# Shaping a nanobody for an acidic surface on TcaA

A surface crowded with carboxylates poses a chemical problem: water already solvates them well, so a binder must repay the cost of covering them. This site on TcaA, a teicoplanin resistance associated membrane protein from Bacillales, combines an acidic helix, a neighbouring helix bearing tyrosines, and a short strand. All structures and outcomes here are computed predictions, untested by experiment.

Target sequence, possibly a single domain: MPVKLKFNKDQIEKHQKNAEIKEDVQTFMEDYTDALNEAYEEEEFSYVSSYFKSDSKAADHIEDRVESGDDVEYSDPKVTKYSKNGDTVTIETEKKDKSGNTIRSQYVLDYDDLLSDFEIKSYTDI

Starting nanobody: QVQLQESGGGLVQPGGSLRLSCAASGTTIRFNRMGWYRQAPGKERELVASIGFRGRTKYAESVEGRFTISRDNVKNTLYLQMNSLKPEDTAMYYCRDRGDKSWGQGTQVTVSS

Computed backbone of the complex, before any changes:
């Protein structure tokens, strides 16, 4: 049986995994933004509901906005800061509104490492 | 209640192809985040492929270029096309609705000569 260089291999794997998670959350936010735009267009929260942790403040807030009928469309979401502490991923994002204004937000996400999946718990504009 | 029914697994030789299906009921998968996962004996369950809103896809590095996830929103069915199969692709394959967190029962894929 070959002996692994456990310490060095473990460090490489953690670095690669963290980089993968960071890329994954960018993809998640792009997918979320597309779903959010559809929800606003159709005035129907169910288009985006699966992106939120059940009973989260973020879900309630977005549901209220979507069903109020606001004319909202976002583009070009970008993750500009990323950190992870245990199963919590915290990001800052930039996106453009319909007028071309930059909207900055912080999101707190639950990350399920075994399933490679995210849910939005909260967000705030900053 | 969400129900997911996988099918299409089986025994295939290396280099062969299989197409897995996952028929969904109790949910409309059109806008749901869906995924295929696999678990080989003695290994952790891992994401193989995912598909999100408007068809945005992601693949595990080990299957990229060989596997294709897709869905038919009219039939409410998720697919995994698996080409150029290798022995290391042998596993139980599971369909998952990632939003509702529902799982199917799995379908076995065995790649052996």
């Amino acid at each position: 049986m070959p002996v692994k260089l456990k310490f060095n291999k473990d460090q490489i794997e953690k670095h690669q995994k963290n980089a993968e998670i960071k890329e994954d959350v960018q993809t998640f936010m792009e997918d979320y933004t597309d779903a959010l735009n559809e929800a606003y267009e159709e005035e129907e929260f169910s288009y985006v509901s699966s992106y939120f942790k059940s009973d989260s403040k973020a879900a309630d807030h977005i549901e209220d906005r979507v069903e109020s009928g606001d004319d909202v469309e976002y583009s070009d979401p970008k993750v500009t800061k990323y950190s992870k502490n245990g199963d919590t991923v915290t990001i800052e994002t930039e996106k453009k509104d319909k007028s071309g204004n930059t909207i900055r937000s912080q999101y707190v996400l639950d990350y399920d490492d075994l399933l490679s999946d995210f849910e939005i718990k909260s967000y705030t504009d900053i | 209640q969400v129900q997911l029914q996988e099918s299409g697994g089986g025994l295939v030789q290396p280099g062969g192809s299989l197409r897995l299906s996952c028929a969904a009921s109790g949910t409309t998968i059109r806008f749901n985040r869906m995924g295929w996962y696999r678990q080989a004996p003695g290994k952790e369950r891992e994401l193989v492929a995912s598909i999100g809103f408007r068809g945005r896809t992601k693949y595990a590095e080990s299957v990229e270029g060989r596997f294709t996830i897709s869905r038919d929103n009219v039939k409410n069915t998720l697919y995994l096309q698996m080409n150029s199969l290798k022995p290391e692709d042998t596993a139980m394959y599971y369909c998952r609705d990632r939003g509702d967190k529902s799982w199917g029962q799995g379908t076995q894929v065995t790649v052996s000569s």

Numbering runs sequentially along each chain, without an antibody scheme. The nanobody's CDR1 meets the target's tyrosines, CDR2 lies along the acidic helix, and CDR3 reaches the strand. Its framework residues Tyr37 and Trp103 rest on target Leu115, and its Leu47 on target Ser116.

Each mutant is built from and compared with the reference, the best design so far. Changed residues always belong to the nanobody, and the partners they touch belong to the target.

## 1. F53P and R98G

Phe53 in CDR2 covers Asp34, Ala35 and Glu38, and its backbone hydrogen-bonds to Asp31. Arg98 in CDR3 pairs with Asp117 and bonds to the Ser116 backbone. The mutant ranks far worse, with no reliable placement on the target. Proline lacks a backbone NH and glycine a side chain, so both grips may fail.

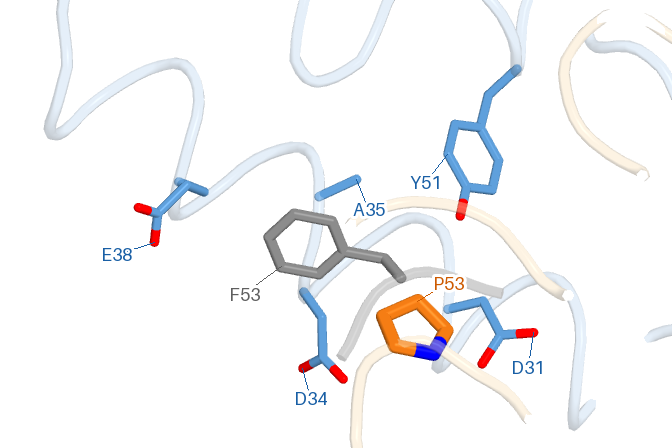
F53P beside target Asp31, Asp34, Ala35 and Glu38, with the old side chain gray, the new one orange and target residues blue. In every panel, a dashed line is a polar contact in that particular model; a bond that most other predictions lack is treated as absent in the text.

## 2. R33Q, R56M and R96Y

Arg33 in CDR1 bonds to the Ser50 backbone, lies on Tyr51 and pairs with Asp117. Arg56 in CDR2 bridges Glu30 and Asp34, while Arg96 in CDR3 grazes Leu115 and Asp117. The combination is predicted to be harmless, and the reference stays. Gln33 makes little contact, but Met56 rests on Thr27 and Glu30, and Tyr96 on Leu115. New packing may offset the lost salt bridges.

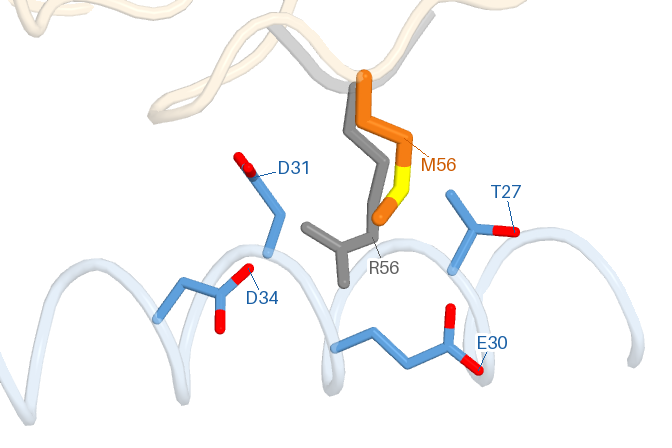
R56M with target Thr27, Glu30, Asp31 and Asp34.

## 3. G52K and R54K

In CDR2, Gly52 just brushes Asp31, and Arg54 lies on Asp34 while pairing with Glu38. The modelled interface deteriorates severely, leaving no trustworthy arrangement. Since R54K preserves charge, crowding by a long side chain at 52 is the likelier cause.

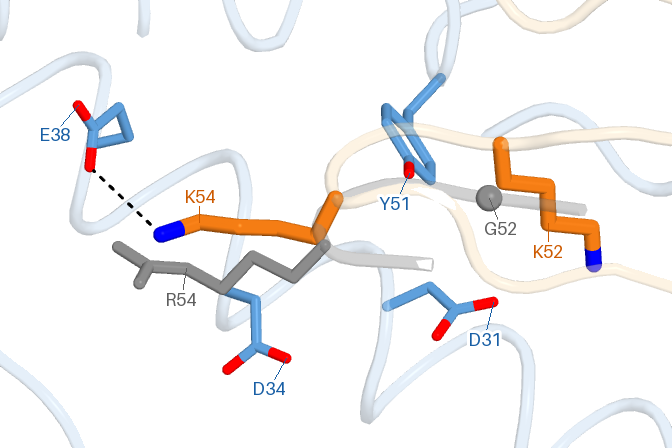
G52K and R54K near target Asp31, Asp34 and Glu38.

## 4. F31Y and R56K

Phe31 in CDR1 sits against Tyr47, and Arg56 bridges Glu30 and Asp34. This mutant ranks better and becomes the reference. Tyr31 keeps the aromatic contact, while Lys56 pairs with Glu30 and leans on Thr27. These modest differences do not reveal which change helps.

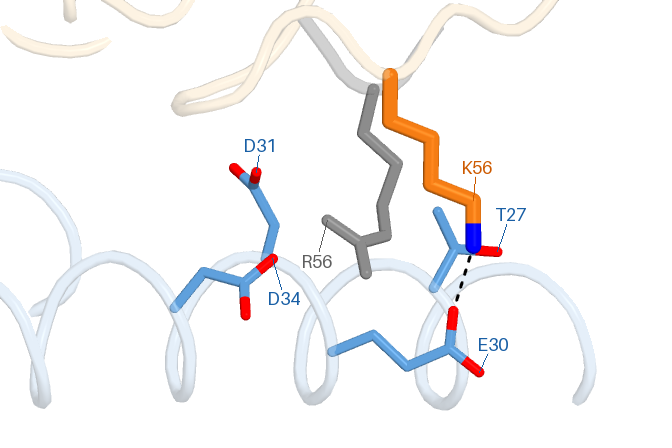
R56K with target Thr27, Glu30, Asp31 and Asp34.

## 5. R33D and F53E

Arg33 links Ser50, Tyr51 and Asp117. Phe53 covers the acidic helix and now also reaches Tyr47. The changes are predicted to weaken binding greatly, and no dependable complex emerges. Both introduce carboxylates facing an acidic surface, making repulsion plausible.

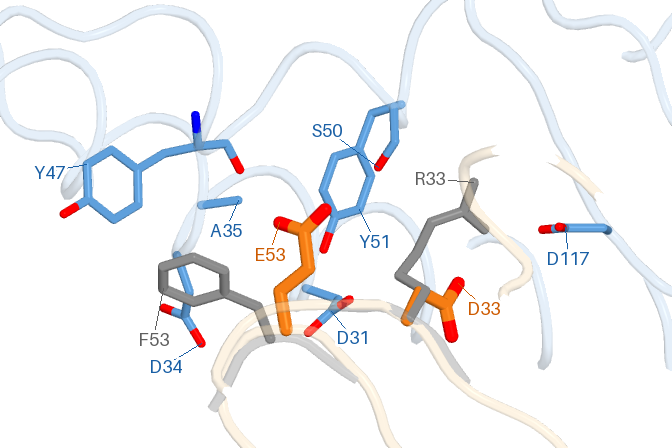
R33D and F53E, overlaid on the reference pose, near target Asp31, Asp34, Tyr51 and Asp117.

## 6. G52R and K58P

Gly52 sits close to Asp31, and Lys58 in CDR2 forms a salt bridge with Asp24. The mutant ranks far worse and cannot be positioned with confidence. Bulk at 52 is again suspect, although proline also removes a charge and could distort the backbone.

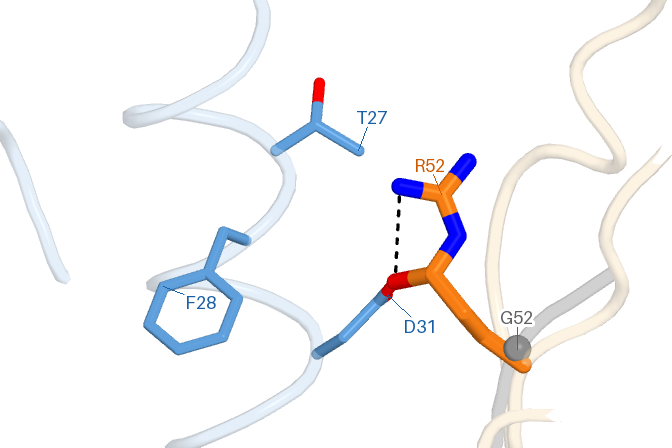
G52R beside target Thr27, Phe28 and Asp31.

## 7. R54K and R98K

Arg54 rests on Asp34, while Arg98 engages Asp117 and the Ser116 backbone. The modelled interface improves, and both changes enter the reference. Lys54 still lies on Asp34 and Lys98 on Asp117, while the nanobody's Lys56 gains packing on Glu30 and Asp31. With position 98 losing polar contacts, the gain has no obvious explanation. It does strengthen the case against G52K in mutant 3.

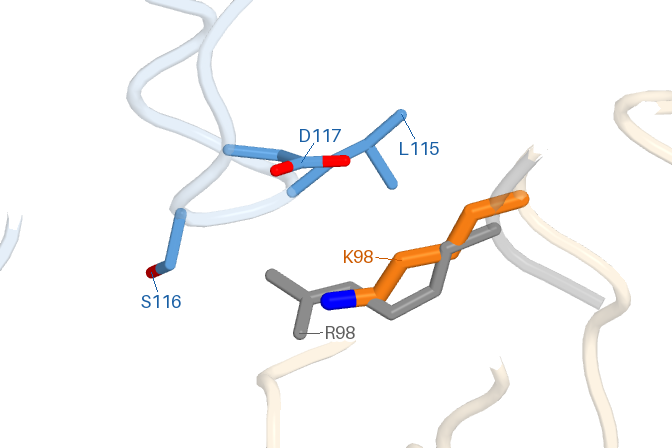
R98K with target Leu115, Ser116 and Asp117.

## 8. F53V and K56R

Phe53 spans the acidic helix and Tyr47. Lys56 lies across Glu30 and Asp31 and pairs with Asp34. The ranking is essentially unchanged, so neither change is kept. Val53 contacts Tyr47 and Tyr51, with a backbone hydrogen bond to the latter, and Arg56 bridges both Glu30 and Asp34. The nanobody's Lys54 picks up Glu38. These gains may merely balance the loss of the ring's coverage.

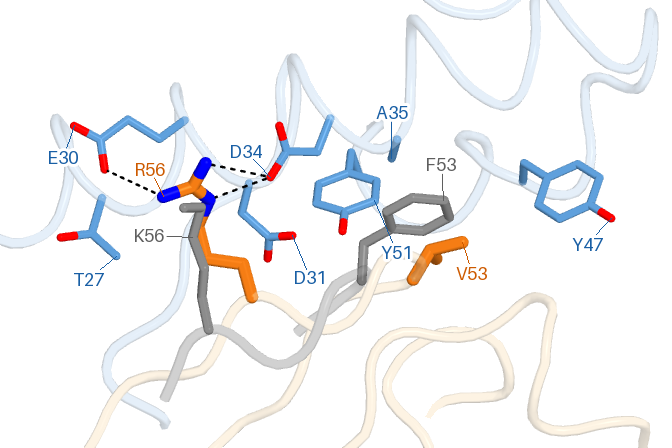
F53V and K56R with target Glu30, Asp34, Tyr47 and Tyr51.

## 9. Y31G, F53N and K101Y

Tyr31 and Phe53 both touch Tyr47, and Lys101 in CDR3 pairs with Glu119. The set is predicted to be very harmful. Gly31 bonds to Tyr51 through its backbone, Asn53 only skims the helix, and Tyr101 hydrogen-bonds to Glu119. The nanobody shifts, and its Arg33 trades its usual partners for Asp31. Losing two rings may unseat the loops.

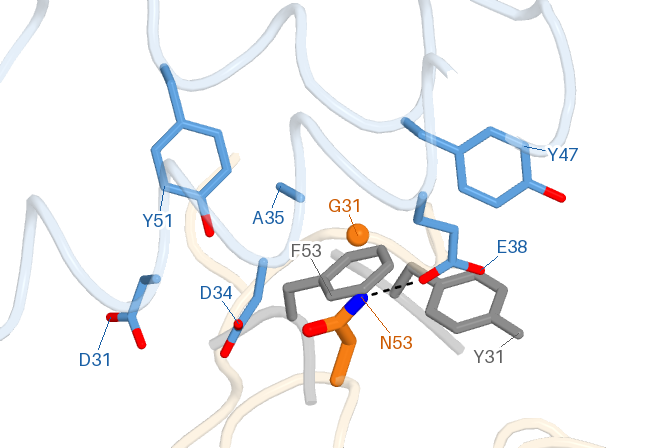
Y31G and F53N near target Asp34, Glu38, Tyr47 and Tyr51.

## 10. Y31G and F53Y

Tyr31 rests on Tyr47, and Phe53 reaches from there across Asp34, Ala35 and Glu38. The mutant ranks worse. Tyr53 keeps the helix contacts and adds a hydrogen bond to Glu38, but Gly31 has no stable partner. Neither now touches Tyr47, which may outweigh the new bond.

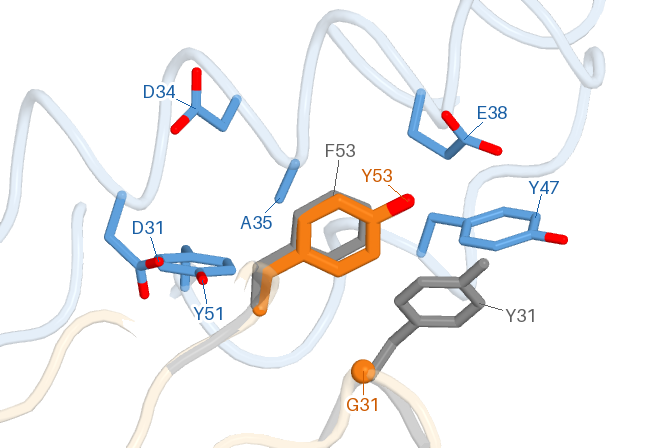
Y31G and F53Y with target Asp34, Glu38 and Tyr47.

## 11. F53P and K98G

Phe53 supplies packing and a backbone bond to Asp31, while Lys98 lies against Asp117. Predicted binding weakens sharply, with no convincing docked structure. As in mutant 1, the damage cannot be divided between proline and glycine.

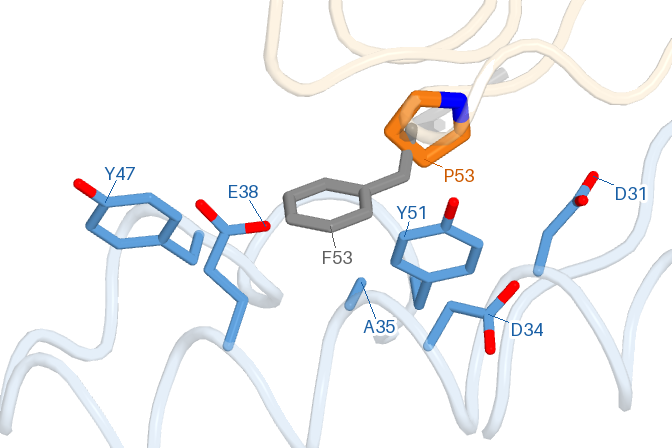
F53P near target Asp31, Asp34, Ala35 and Tyr47.

## 12. Y31V and F53N

The rings of Tyr31 and Phe53 share Tyr47, and Phe53 also covers the acidic helix. The modelled interface deteriorates. Val31 still reaches Tyr47, but Asn53 hardly meets Asp34. The nanobody moves, its Arg33 again switching to Asp31 while its Arg96 takes Asp117. Both mutants carrying Asn53 shift, suggesting that this small polar residue seats the loop poorly.

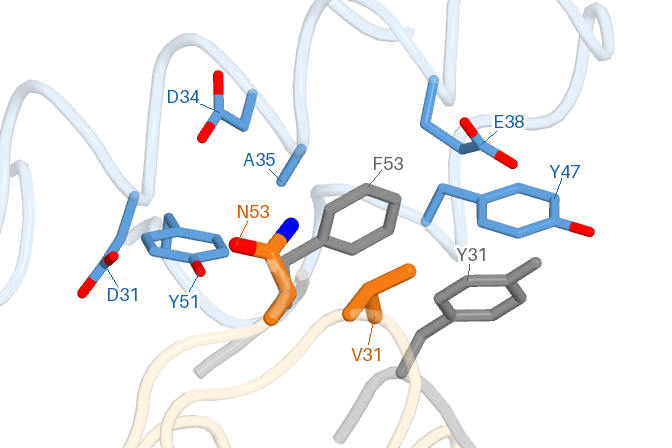
Y31V and F53N with target Asp31, Asp34 and Tyr47.

## 13. R33K and G52N

Arg33 holds Ser50, Tyr51 and Asp117, and Gly52 lightly touches Asp31. The mutant ranks much worse. Lys33 pairs with Asp31 instead, and Asn52 gains little contact. The pose changes, pulling the nanobody's Tyr37 and Leu47 off Leu115 and Ser116. Keeping the charge at 33 does not preserve its network here, though crowding at 52 may drive the movement.

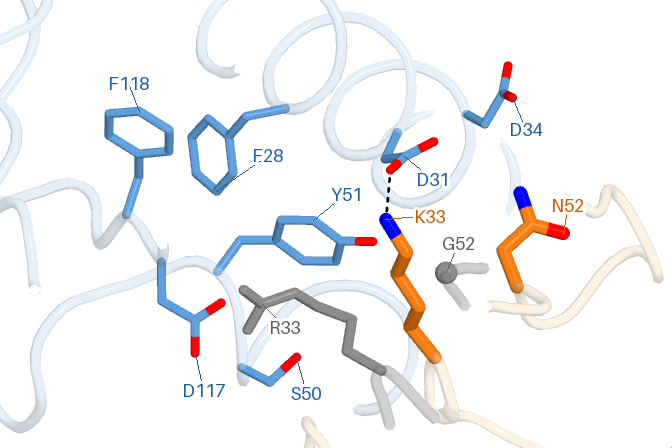
R33K and G52N near target Asp31, Ser50, Tyr51 and Asp117.

## 14. R33I, K54G and K58H

Arg33 pairs with Asp117 beside Ser50 and Tyr51, Lys54 lies on Asp34, and Lys58 pairs with Asp24. Together the changes are predicted to be harmful. Ile33 retains only Tyr51, while Gly54 and His58 make glancing contacts. The nanobody's Arg96 takes over Asp117 and its Phe53 gains Tyr51, apparently too little to replace the lost charge and packing.

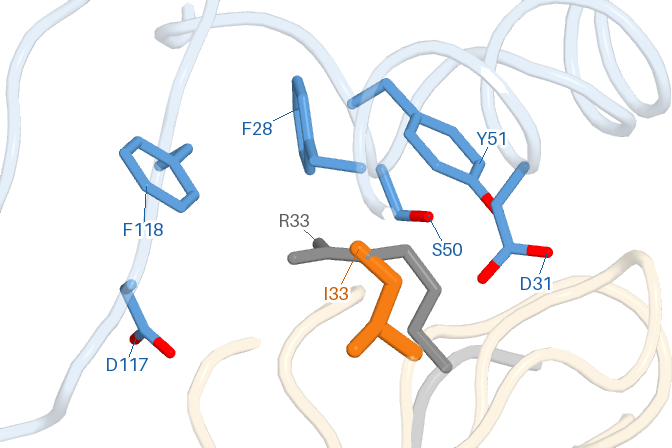
R33I with target Ser50, Tyr51 and Asp117.

## 15. Y31E and F53Y

Tyr31 contacts Tyr47, as does Phe53 alongside its hold on the acidic helix. This pair is predicted to weaken binding. Tyr53 again hydrogen-bonds to Glu38. Glu31 still touches Tyr47 but brings its charge near Glu38, so repulsion probably contributes. A cost from F53Y, shared with mutant 10, remains possible.

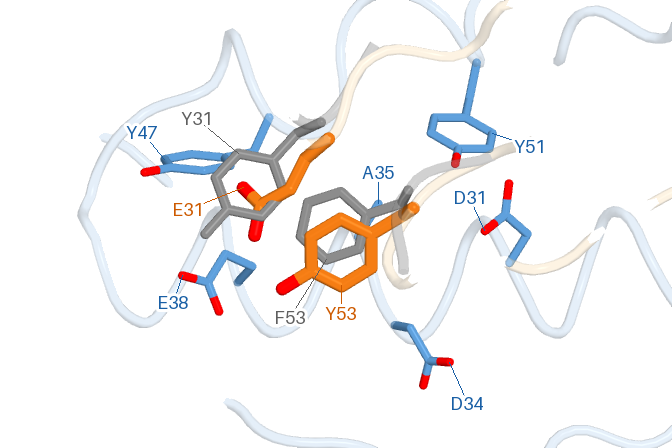
Y31E and F53Y with target Asp34, Glu38 and Tyr47.

## 16. F53V, K54I and K56R

Phe53 covers Asp34, Ala35, Glu38 and Tyr47. Lys54 rests on Asp34, and Lys56 pairs with it. The modelled interface improves, making this the reference. Val53 settles against Tyr47 and Tyr51, Ile54 takes over Asp34, Ala35 and Glu38, and Arg56 bridges Glu30 and Asp34.

Only K54I separates this from mutant 8, so it earns the credit in this background. Isoleucine probably covers the helix surface that phenylalanine vacates: even acidic side chains offer nonpolar carbon to lean on.

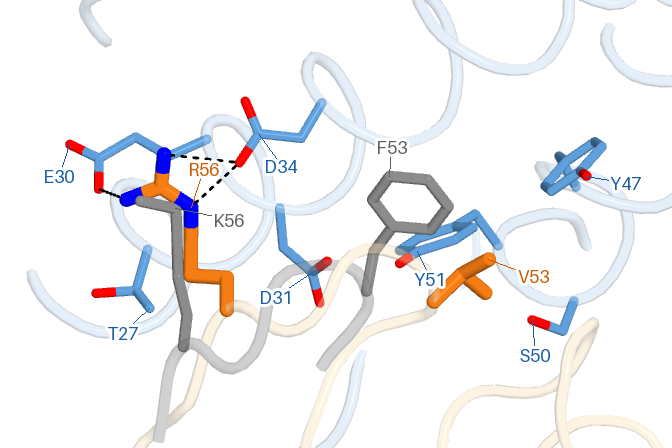
F53V and K56R with target Glu30, Asp34, Tyr47 and Tyr51.

## 17. R56G and K58I

Arg56 forms salt bridges with Glu30 and Asp34, and Lys58 with Asp24. The mutant ranks worse. Gly56 offers a backbone bond to Asp31, and Ile58 lies on Asp24 and Thr27. These seem insufficient to replace the charge pairs and arginine's packing.

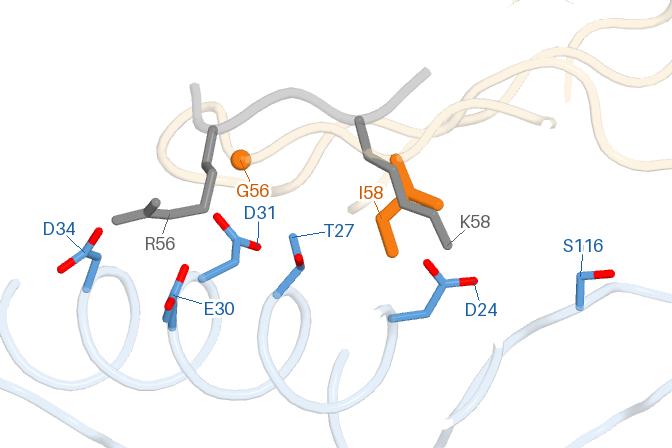
R56G and K58I with target Asp24, Thr27, Glu30 and Asp34.

## 18. Y31V, R33G and R56Y

Tyr31 rests on Ser46 and Tyr47. Arg33 ties together Ser50, Tyr51, Asp117 and the Phe118 backbone, while Arg56 bridges Glu30 and Asp34. The modelled interface deteriorates drastically, and the placement becomes uncertain. Disturbing several anchors at once probably leaves too little to orient the nanobody.

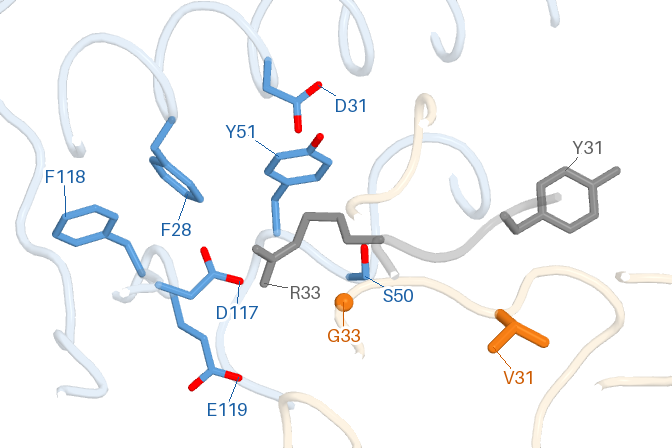
Y31V and R33G near target Ser50, Tyr51, Asp117 and Phe118.

## 19. R56P and K101L

Arg56 grips Glu30 and Asp34, and Lys101 pairs with Glu119. A large weakening of binding is predicted. Pro56 touches only Asp31, Leu101 finds no lasting partner, and the nanobody's Arg33 loses part of its hold on Ser50. Salt bridges vanish in two separate regions, and proline may also strain CDR2.

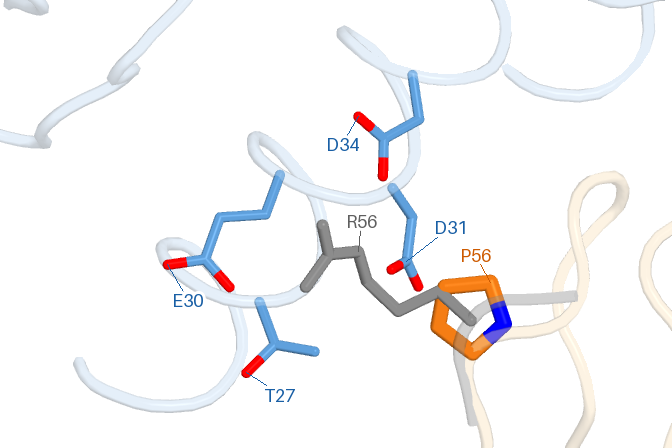
R56P with target Glu30, Asp31 and Asp34.

## The resulting design

Mutant 16 is the best overall, ranking far better than the start, with a confidently predicted interface. It carries F31Y, F53V, R54I and R98K, and position 56 has returned to arginine.

Final sequence: QVQLQESGGGLVQPGGSLRLSCAASGTTIRYNRMGWYRQAPGKERELVASIGVIGRTKYAESVEGRFTISRDNVKNTLYLQMNSLKPEDTAMYYCRDKGDKSWGQGTQVTVSS

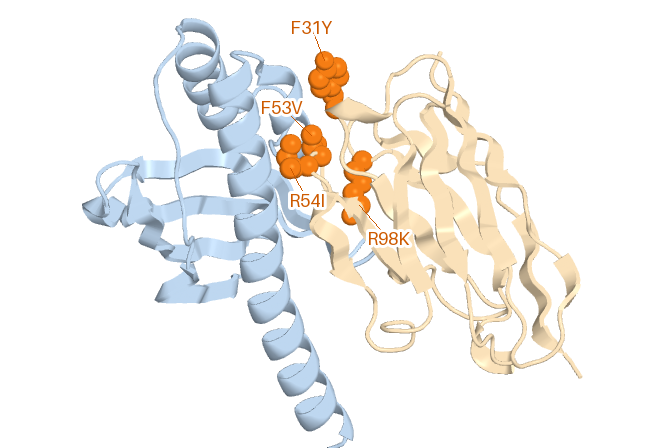
The final complex, with the target pale blue, the nanobody pale orange and side chains differing from the start as orange spheres.

## What this target wants

The predictions favor nonpolar packing surrounded by well-placed positive charges. The packing comes from an aromatic residue at nanobody position 31 against target Tyr47, with Val53 on the target's tyrosines and Ile54 on the acidic helix. The unchanged framework residues Tyr37, Leu47 and Trp103 cover target Leu115 and Ser116.

Among the charges, nanobody Arg33 links the target's Ser50 and Tyr51 to Asp117, and Arg56 meets Glu30 and Asp34. Lysines at 58, 98 and 101 face target Asp24, Asp117 and Glu119. Packing can apparently replace some of this charge, since one mutant lacking both arginines holds its rank.

The predictions favor keeping Gly52 and avoiding acidic residues at 31, 33 and 53, proline in CDR2, asparagine at 53, and glycine in place of contacting side chains. Because every mutant combines changes, these warnings describe patterns rather than isolated effects.